Student: Which surface of the target, a Bacteroidota molybdopterin synthase sulfur carrier subunit, does this antibody Fv cover?

Target: MKLTIALFGITREIVGSPQLELTVPAGQSVQELLAELHQSFPALGQLRSLAVAVNNEYAQPGTQLQERDEIALIPPVSGG

Starting design: VH: EVQLVESGGGLVQPGGSLRLSCAASGLTLSDYPMRWVRQAPGKGLEWVSLIISDTFTRYADSVKGRFIISRHNSKNILYLQMNSLRAEDTAVYFCARSDIDNILDVWGQGTAVTVSA VL: DIQLTQSPSFLSASVGDRVTITCRASQGIDSFLAWYQQKPGRAPKLLIYAASNLQSGVPSRFSGSGSGTVFTLTISSLQPEDFATYYCQQAWSPPITFGQGTKLEIK

Predicted starting complex, target first:
């Protein structure tokens, strides 16, 4: 299954591209995707937290991904 | 209170070296991406360098290969080692925190570097 | 690299005036734009992030708007302490870049 991941803010600095394409097992979860991304790009693990949006909504760790999904890495907003 | 204080600026000849320091208080440097940004006299702001981790650093093309960003985590100090200095490196140098995005929410007051024969 | 062009480069206004400064990006940057205030001899201070979000501790007379390529910073009622140079900065694509600045003088 081929995923396209939109990158924003500091995640673009880390990956060096506005988007990233990955081939992953069918039915991969958001949690599994993040683990793979942290392995490929260790600097993502240095961020305080990192959220995933799927089809313009924040996703739960157990959300299963589909090839047609619009996926983005969203850096967390700093709290006041 | 979160505070960044730069030091180590001064007058240096072309081809010389200088190390800038940025002491942090009220924040742990290793928790945040940190940047150096400079401002030439009468000019605007220019990004110089980024550190996210000890193994992830980035540099503006104009300083790549000459400047080295680093930090000492237990001292909570950010460094910029500047080598092979040129007249065009003359500027006030600011350290800044990049909390969650590519924006700079905490700045030091800057340290002035003058590169002149 | 994304270029940011501010207009005007210089602005003179009276206390109480409404002031608008424009920042234009060389390509679309969605809403990934910040505004900074810098007083002479001092460090920049973050005012606005993500085009329109007011940073904590910044007076409510400051506001930001825009998306895509054109953005504005507005000061609704100019105060004497607002004399400064204002910079926009894009956070969309590395390397981060800044506008050339708008110097605001109060008379």
């Amino acid at each position: 299954m081929k995923l396209t991941i939109a990158l924003f803010g500091i995640t673009r600095e880390i990956v060096g591209s506005p988007q990233l394409e990955l081939t992953v097992p069918a039915g991969q979860s958001v949690q599994e995707l993040l683990a793979e991304l942290h392995q490929s790009f260790p600097a993502l693990g240095q961020l305080r937290s990192l959220a995933v949006a799927v089809n313009n909504e924040y996703a739960q760790p157990g959300t299963q991904l589909q090839e047609r999904d619009e996926i983005a890495l969203i850096p967390p907003v700093s709290g006041g | 209170e979160v505070q960044l204080v730069e030091s180590g600026g001064g007058l240096v000849q072309p081809g010389g070296s200088l190390r800038l320091s940025c002491a942090a208080s009220g924040l742990t440097l290793s928790d945040y991406p940190m940047r150096w940004v400079r401002q030439a006299p009468g000019k605007g702001l220019e990004w110089v360098s980024l550190i996210i981790s000890d193994t992830f650093t980035r540099y503006a093309d104009s300083v790549k290969g000459r400047f080295i960003i680093s930090r000492h985590n237990s001292k909570n100090i950010l460094y910029l080692q500047m080598n092979s200095l040129r007249a065009e490196d003359t500027a006030v140098y600011f350290c800044a925190r990049s909390d969650i995005d590519n924006i700079l929410d905490v700045w030091g007051q800057g340290t002035a570097v003058t590169v002149s024969a | 690299d994304i270029q940011l062009t501010q207009s005007p480069s210089f602005l003179s206004a009276s206390v109480g005036d409404r002031v608008t400064i424009t920042c234009r990006a060389s390509q679309g940057i969605d809403s990934f734009l910040a505004w900074y205030q810098q007083k002479p001899g001092r460090a920049p201070k973050l005012l606005i992030y993500a085009a329109s979000n007011l940073q904590s501790g910044v007076p409510s007379r400051f506001s930001g708007s825009g998306s895509g390529t054109v953005f504005t910073l507005t000061i609704s009622s100019l105060q004497p302490e607002d004399f400064a140079t204002y910079y926009c900065q894009q956070a969309w694509s590395p390397p981060i870049t800044f506008g050339q600045g708008t110097k605001l003088e109060i008379k």

Tutor: It covers the loop and helix from Phe8 to Ile14, a patch around Ala43, Gln46 and Arg48, and the tail from Pro75 onward. Antibody residues carry HC or LC for heavy or light chain, each numbered sequentially; all others are the target's. Every structure and outcome here is computed, not measured.

Student: What does HC Leu50→Ile + HC Asp99→Tyr do?

Tutor: The calculation strongly disfavors it. HC Leu50 rests against Ile10 and Glu13, while HC Asp99 forms a salt bridge with Arg48 and a hydrogen bond to Ser78. Tyrosine lacks that charge, a plausible cost, but the complex is too uncertain to read new contacts.

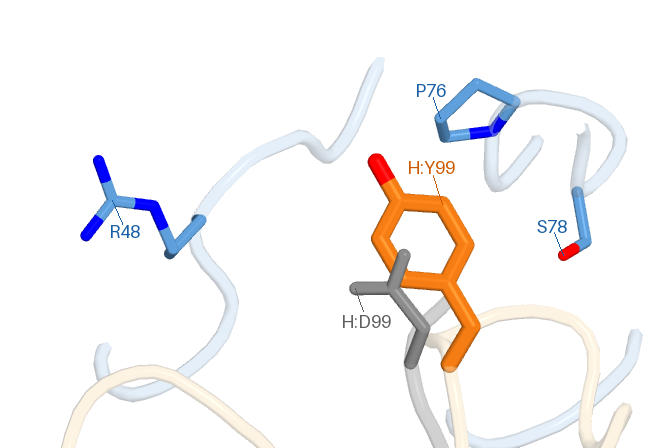
HC Asp99→Tyr beside Arg48, Pro76 and Ser78, with the old side chain gray, the new orange and target residues blue. In every panel, a dashed line is a polar contact in that particular model; a bond that most other predictions lack is treated as absent in the text.

Student: And HC Asp31→Arg + HC Asn102→Arg?

Tutor: This pair is disfavored. HC Asp31 only grazes Gln46 and Arg48; HC Asn102 hydrogen-bonds to the Gly9 backbone and touches Ile10. Added positive charge may suit this arginine-bearing surface poorly, though no reliable pose emerges.

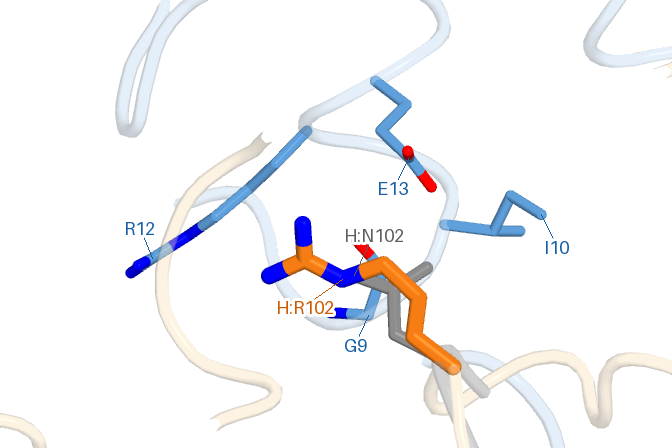
HC Asn102→Arg with Gly9, Ile10, Arg12 and Glu13.

Student: What about HC Tyr32→Thr + HC Phe56→Leu?

Tutor: The calculation disfavors it. HC Tyr32 lies against Arg48, and HC Phe56 covers Glu13, Ile14 and Ala43. Smaller side chains may cover less, but their placement is unresolved.

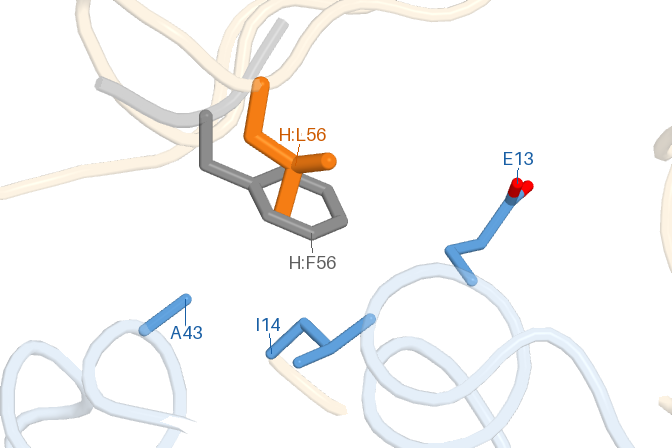
HC Phe56→Leu with Glu13, Ile14 and Ala43.

Student: HC Phe56→His + HC Asp99→Gln?

Tutor: That is disfavored, again without a trustworthy structure. Histidine offers a more polar ring to nonpolar Ile14 and Ala43, and neutral glutamine cannot form the Arg48 salt bridge. Either could matter.

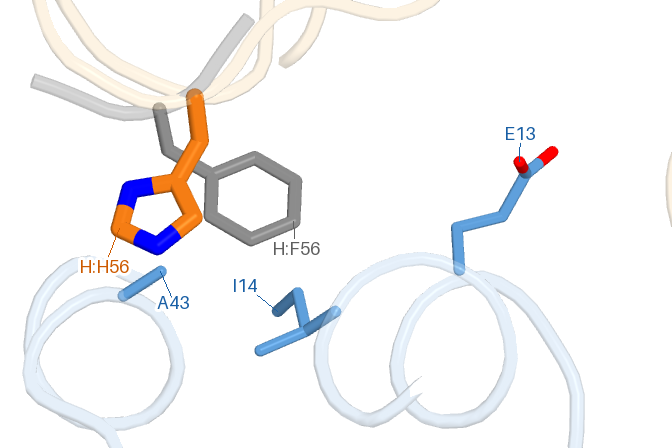
HC Phe56→His with Glu13, Ile14 and Ala43.

Student: How does HC Asp31→Glu + HC Phe56→Gly fare?

Tutor: It is heavily disfavored. Glutamate keeps the charge at a marginal contact, so losing the whole ring over Ile14 and Ala43 is the likelier cause. The pose is too doubtful to confirm that.

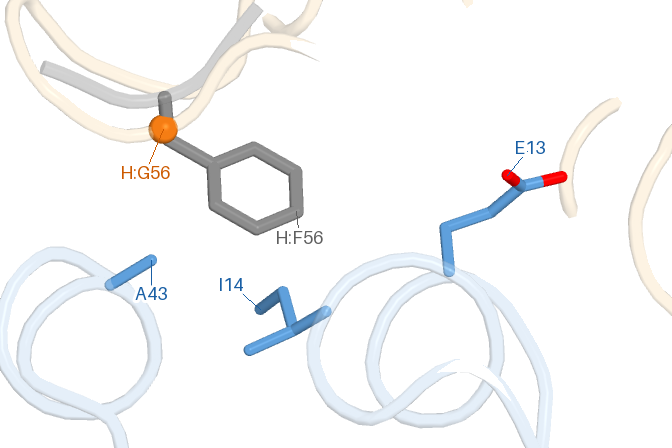
HC Phe56→Gly with Glu13, Ile14 and Ala43.

Student: What happens with HC Asn102→Leu + HC Ile103→Leu?

Tutor: The calculation favors it, and it becomes the template, the design that further changes build on. HC Leu102 gives up the Gly9 hydrogen bond but still lies against Gly9 and Ile10, a nonpolar spot that may suit leucine. HC position 103 has no steady target contact either way. HC Ile100 gains contacts with Ile10 and Leu47, while HC Leu50 leaves Ile10 and HC Phe56 leaves Glu13. Neither change can take sole credit.

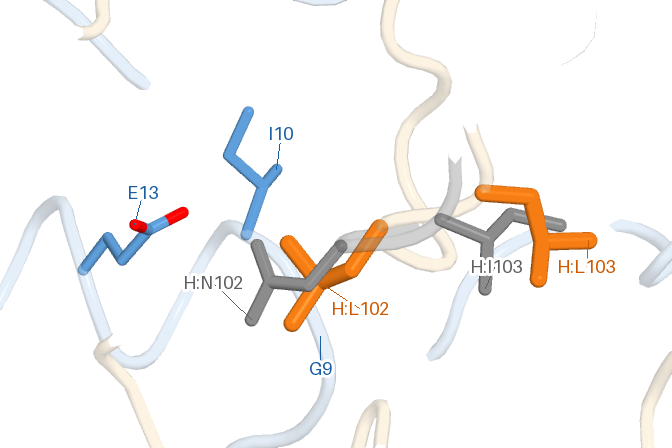
HC Asn102→Leu + HC Ile103→Leu with Gly9, Ile10 and Glu13.

Student: And HC Ile100→Gly + LC Phe32→Gln?

Tutor: This design is strongly favored and becomes the template. HC Gly100 sheds isoleucine's packing against Ile10, Leu47 and Pro75, keeps the backbone hydrogen bond with Ile10, and adds one with Pro76. HC Asp99 regains the Arg48 salt bridge, absent in the previous template, and meets Pro76 and Ser78. LC Gln32 loses phenylalanine's contact with Phe8. Glycine plausibly lets the loop settle against the target's backbone, though the light-chain change may contribute.

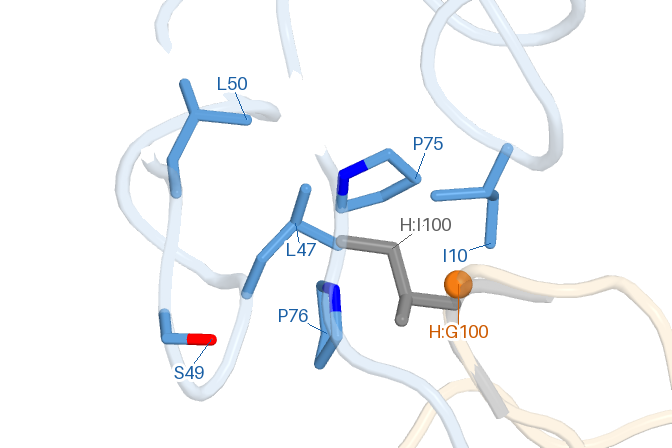
HC Ile100→Gly with target residues including Ile10, Leu47, Pro75 and Pro76.

Student: What about HC Gly100→Tyr + LC Tyr49→Leu?

Tutor: The calculation disfavors it by a wide margin. HC Tyr100 touches Ile10, Leu47 and Pro76 and gains a backbone hydrogen bond to Ser78. However, HC positions 100 and 101 both lose their backbone bonds with Pro76, and the Arg48 salt bridge breaks. The ring seems to displace the loop. LC Leu49 also loses tyrosine's contact with Gly79.

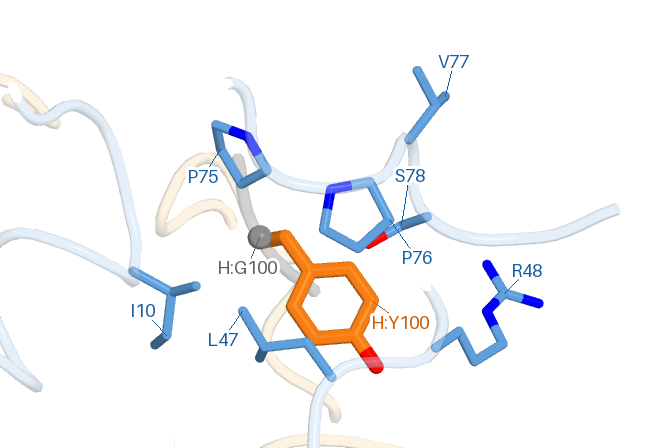
HC Gly100→Tyr with target residues including Ile10, Leu47, Arg48 and Pro76.

Student: HC Leu50→Phe + HC Phe56→Trp?

Tutor: It is disfavored. HC Phe50 adds Ile10 to its Glu13 contact, and HC Trp56 adds Glu13 to Ile14 and Ala43, while LC Trp92 slips off Phe8. The contacts do not clearly explain the result, though larger rings may crowd the helix.

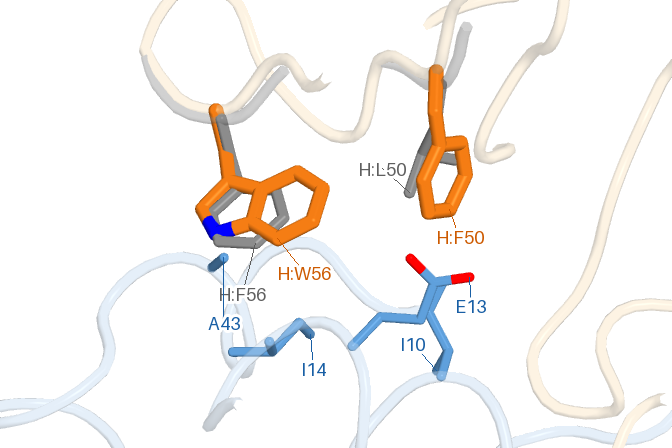
HC Leu50→Phe + HC Phe56→Trp with Ile10, Glu13, Ile14 and Ala43.

Student: How about HC Pro33→Ile + HC Gly100→Thr?

Tutor: The pair is strongly disfavored. HC Ile33 touches Ile10 as proline does. HC Thr100 keeps the Ile10 backbone bond but now bonds to Pro76 through its side chain. Arg48 loses both HC Asp99 and HC Tyr32, suggesting that even a modest side chain disturbs this loop.

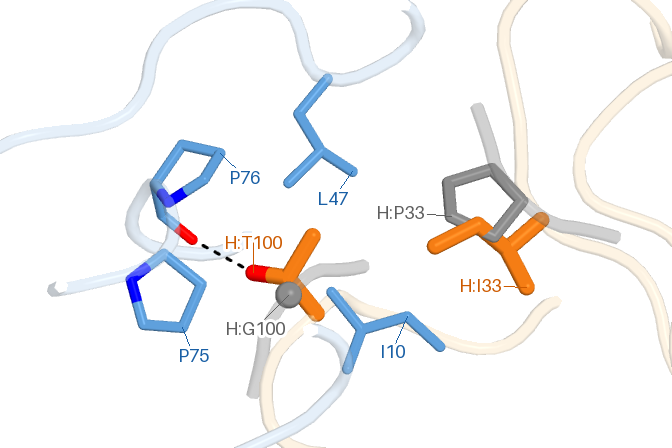
HC Pro33→Ile + HC Gly100→Thr with Ile10, Leu47, Pro75 and Pro76.

Student: And HC Gly100→Ile + HC Asp101→Tyr?

Tutor: The calculation comes out heavily against it. In the template, HC Asp101 bonds backbone to backbone with Pro76, touches Val77, and hydrogen-bonds to the backbone and side chain of Ser78. Tyrosine trades those bonds for one to the Pro75 backbone. HC Ile100 touches Ile10 and Pro75 but loses the Pro76 bond, and the Arg48 salt bridge disappears. Packing apparently cannot replace this polar network.

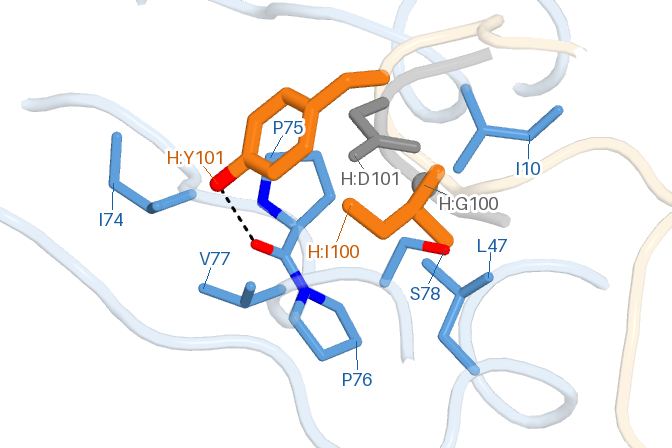
HC Gly100→Ile + HC Asp101→Tyr with Ile10, Leu47 and Ile74 through Ser78.

Student: What does HC Leu103→Ala + LC Trp92→Tyr do?

Tutor: It is disfavored. LC Tyr92 keeps tryptophan's packing and backbone bond with Arg12 but no longer reaches Phe8. HC position 103 only brushes Ser78 either way, and HC Asp99 shifts from Ser78 to Val77. The cost could lie at Phe8 or in weaker internal support for the heavy-chain loop.

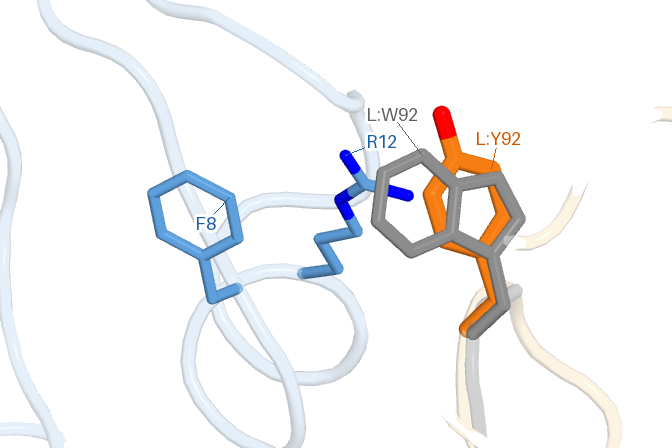
LC Trp92→Tyr with Phe8 and Arg12.

Student: HC Asp101→Gly + HC Leu102→Asn?

Tutor: The calculation disfavors this design. HC Asn102 gains hydrogen bonds to the Gly9 and Ile10 backbones but loses leucine's packing against Ile10. HC Gly101 gives up the bonds to Pro76 and Ser78, and the Arg48 salt bridge goes too. The new bonds seem not to repay these losses.

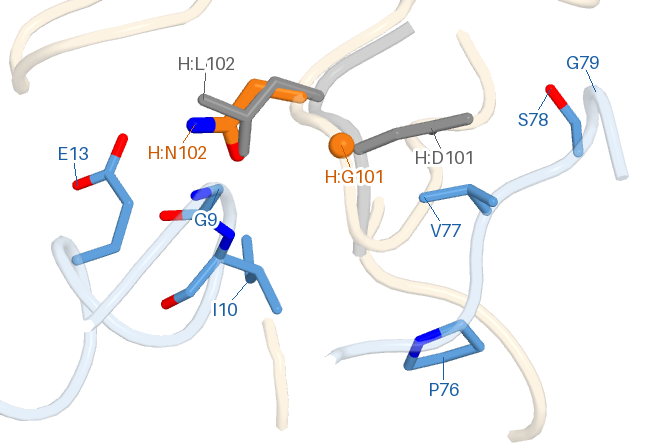
HC Asp101→Gly + HC Leu102→Asn with Gly9, Ile10, Glu13 and Pro76 through Gly79.

Student: What about HC Gly100→Ile + HC Leu102→Asn?

Tutor: It is sharply disfavored. HC Asn102 makes the same backbone contacts, and HC Ile100 nestles among the target's Ile10, Leu47, Leu50 and Pro75. Yet both backbone bonds with Pro76 vanish, along with the Arg48 salt bridge. Since LC Gln32 is still present, the template's advantage appears to depend on its heavy-chain loop.

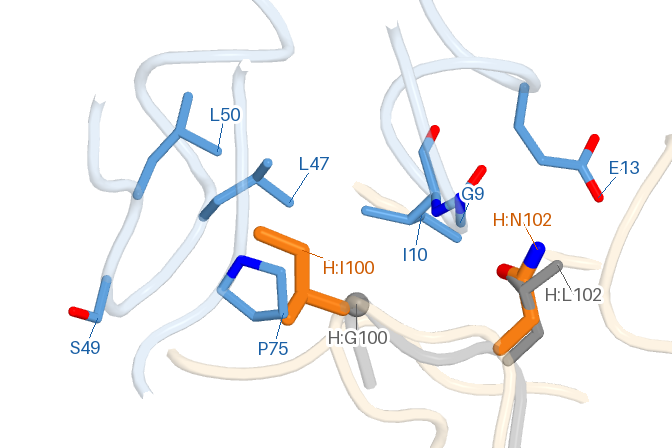
HC Gly100→Ile + HC Leu102→Asn with target residues including Gly9, Ile10, Leu47 and Pro75.

Student: And LC Tyr49→Leu + LC Trp92→His?

Tutor: The calculation is essentially indifferent, so the template stays. LC Leu49 leaves Gly79 and barely reaches Ser78. LC His92 keeps the backbone bond to Arg12 but loses the packing against Phe8 and Arg12. Those contacts look dispensable, unless new ones, HC Asp99 with Val77 and HC Asp105 with Ser78, compensate. This casts suspicion on the heavy-chain changes in the earlier designs altering these two positions.

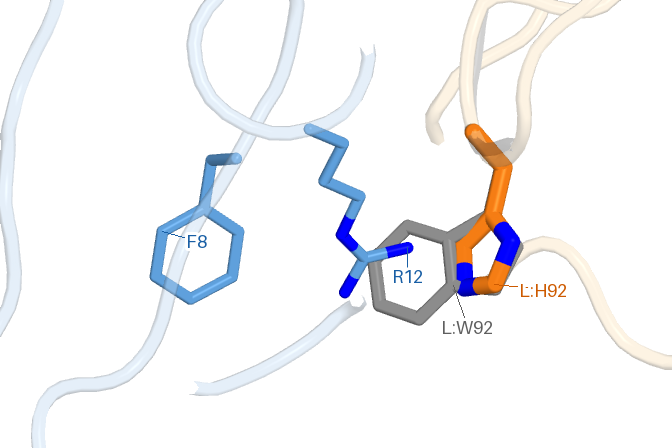
LC Trp92→His with Phe8 and Arg12.

Student: Which design comes out best overall?

Tutor: The one carrying HC Ile100→Gly + HC Asn102→Leu + HC Ile103→Leu + LC Phe32→Gln. It is strongly favored over the start, with a confidently predicted interface.

Final design: VH: EVQLVESGGGLVQPGGSLRLSCAASGLTLSDYPMRWVRQAPGKGLEWVSLIISDTFTRYADSVKGRFIISRHNSKNILYLQMNSLRAEDTAVYFCARSDGDLLLDVWGQGTAVTVSA VL: DIQLTQSPSFLSASVGDRVTITCRASQGIDSQLAWYQQKPGRAPKLLIYAASNLQSGVPSRFSGSGSGTVFTLTISSLQPEDFATYYCQQAWSPPITFGQGTKLEIK

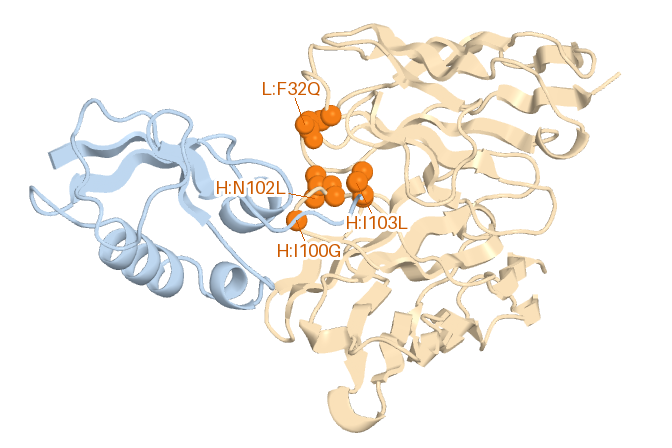
The final complex, with the target pale blue, the binder pale orange and side chains that differ from the start as orange spheres.

Student: So what does this target want from a binder?

Tutor: The predictions favor a heavy-chain loop that pairs with the target's backbone: HC Gly100 bonding to Ile10 and Pro76, flanked by HC Asp99 for Arg48 and HC Asp101 for Pro76 and Ser78, with nonpolar HC Leu102 against Gly9 and Ile10. Around it, the best design keeps HC Phe56 over Ile14 and Ala43, HC Tyr32 against Arg48, HC Pro33 and HC Ile52 on Ile10, and HC Arg35 and HC Leu50 at Glu13. LC positions 49 and 92 seem more tolerant.

Because every change comes paired, single-residue advice is inference. Still, the predictions argue against a side chain at HC position 100, losing either flanking aspartate, or replacing HC Phe56. Above all, they disfavor extra packing gained at the expense of the Pro76 backbone bonds and the Arg48 salt bridge.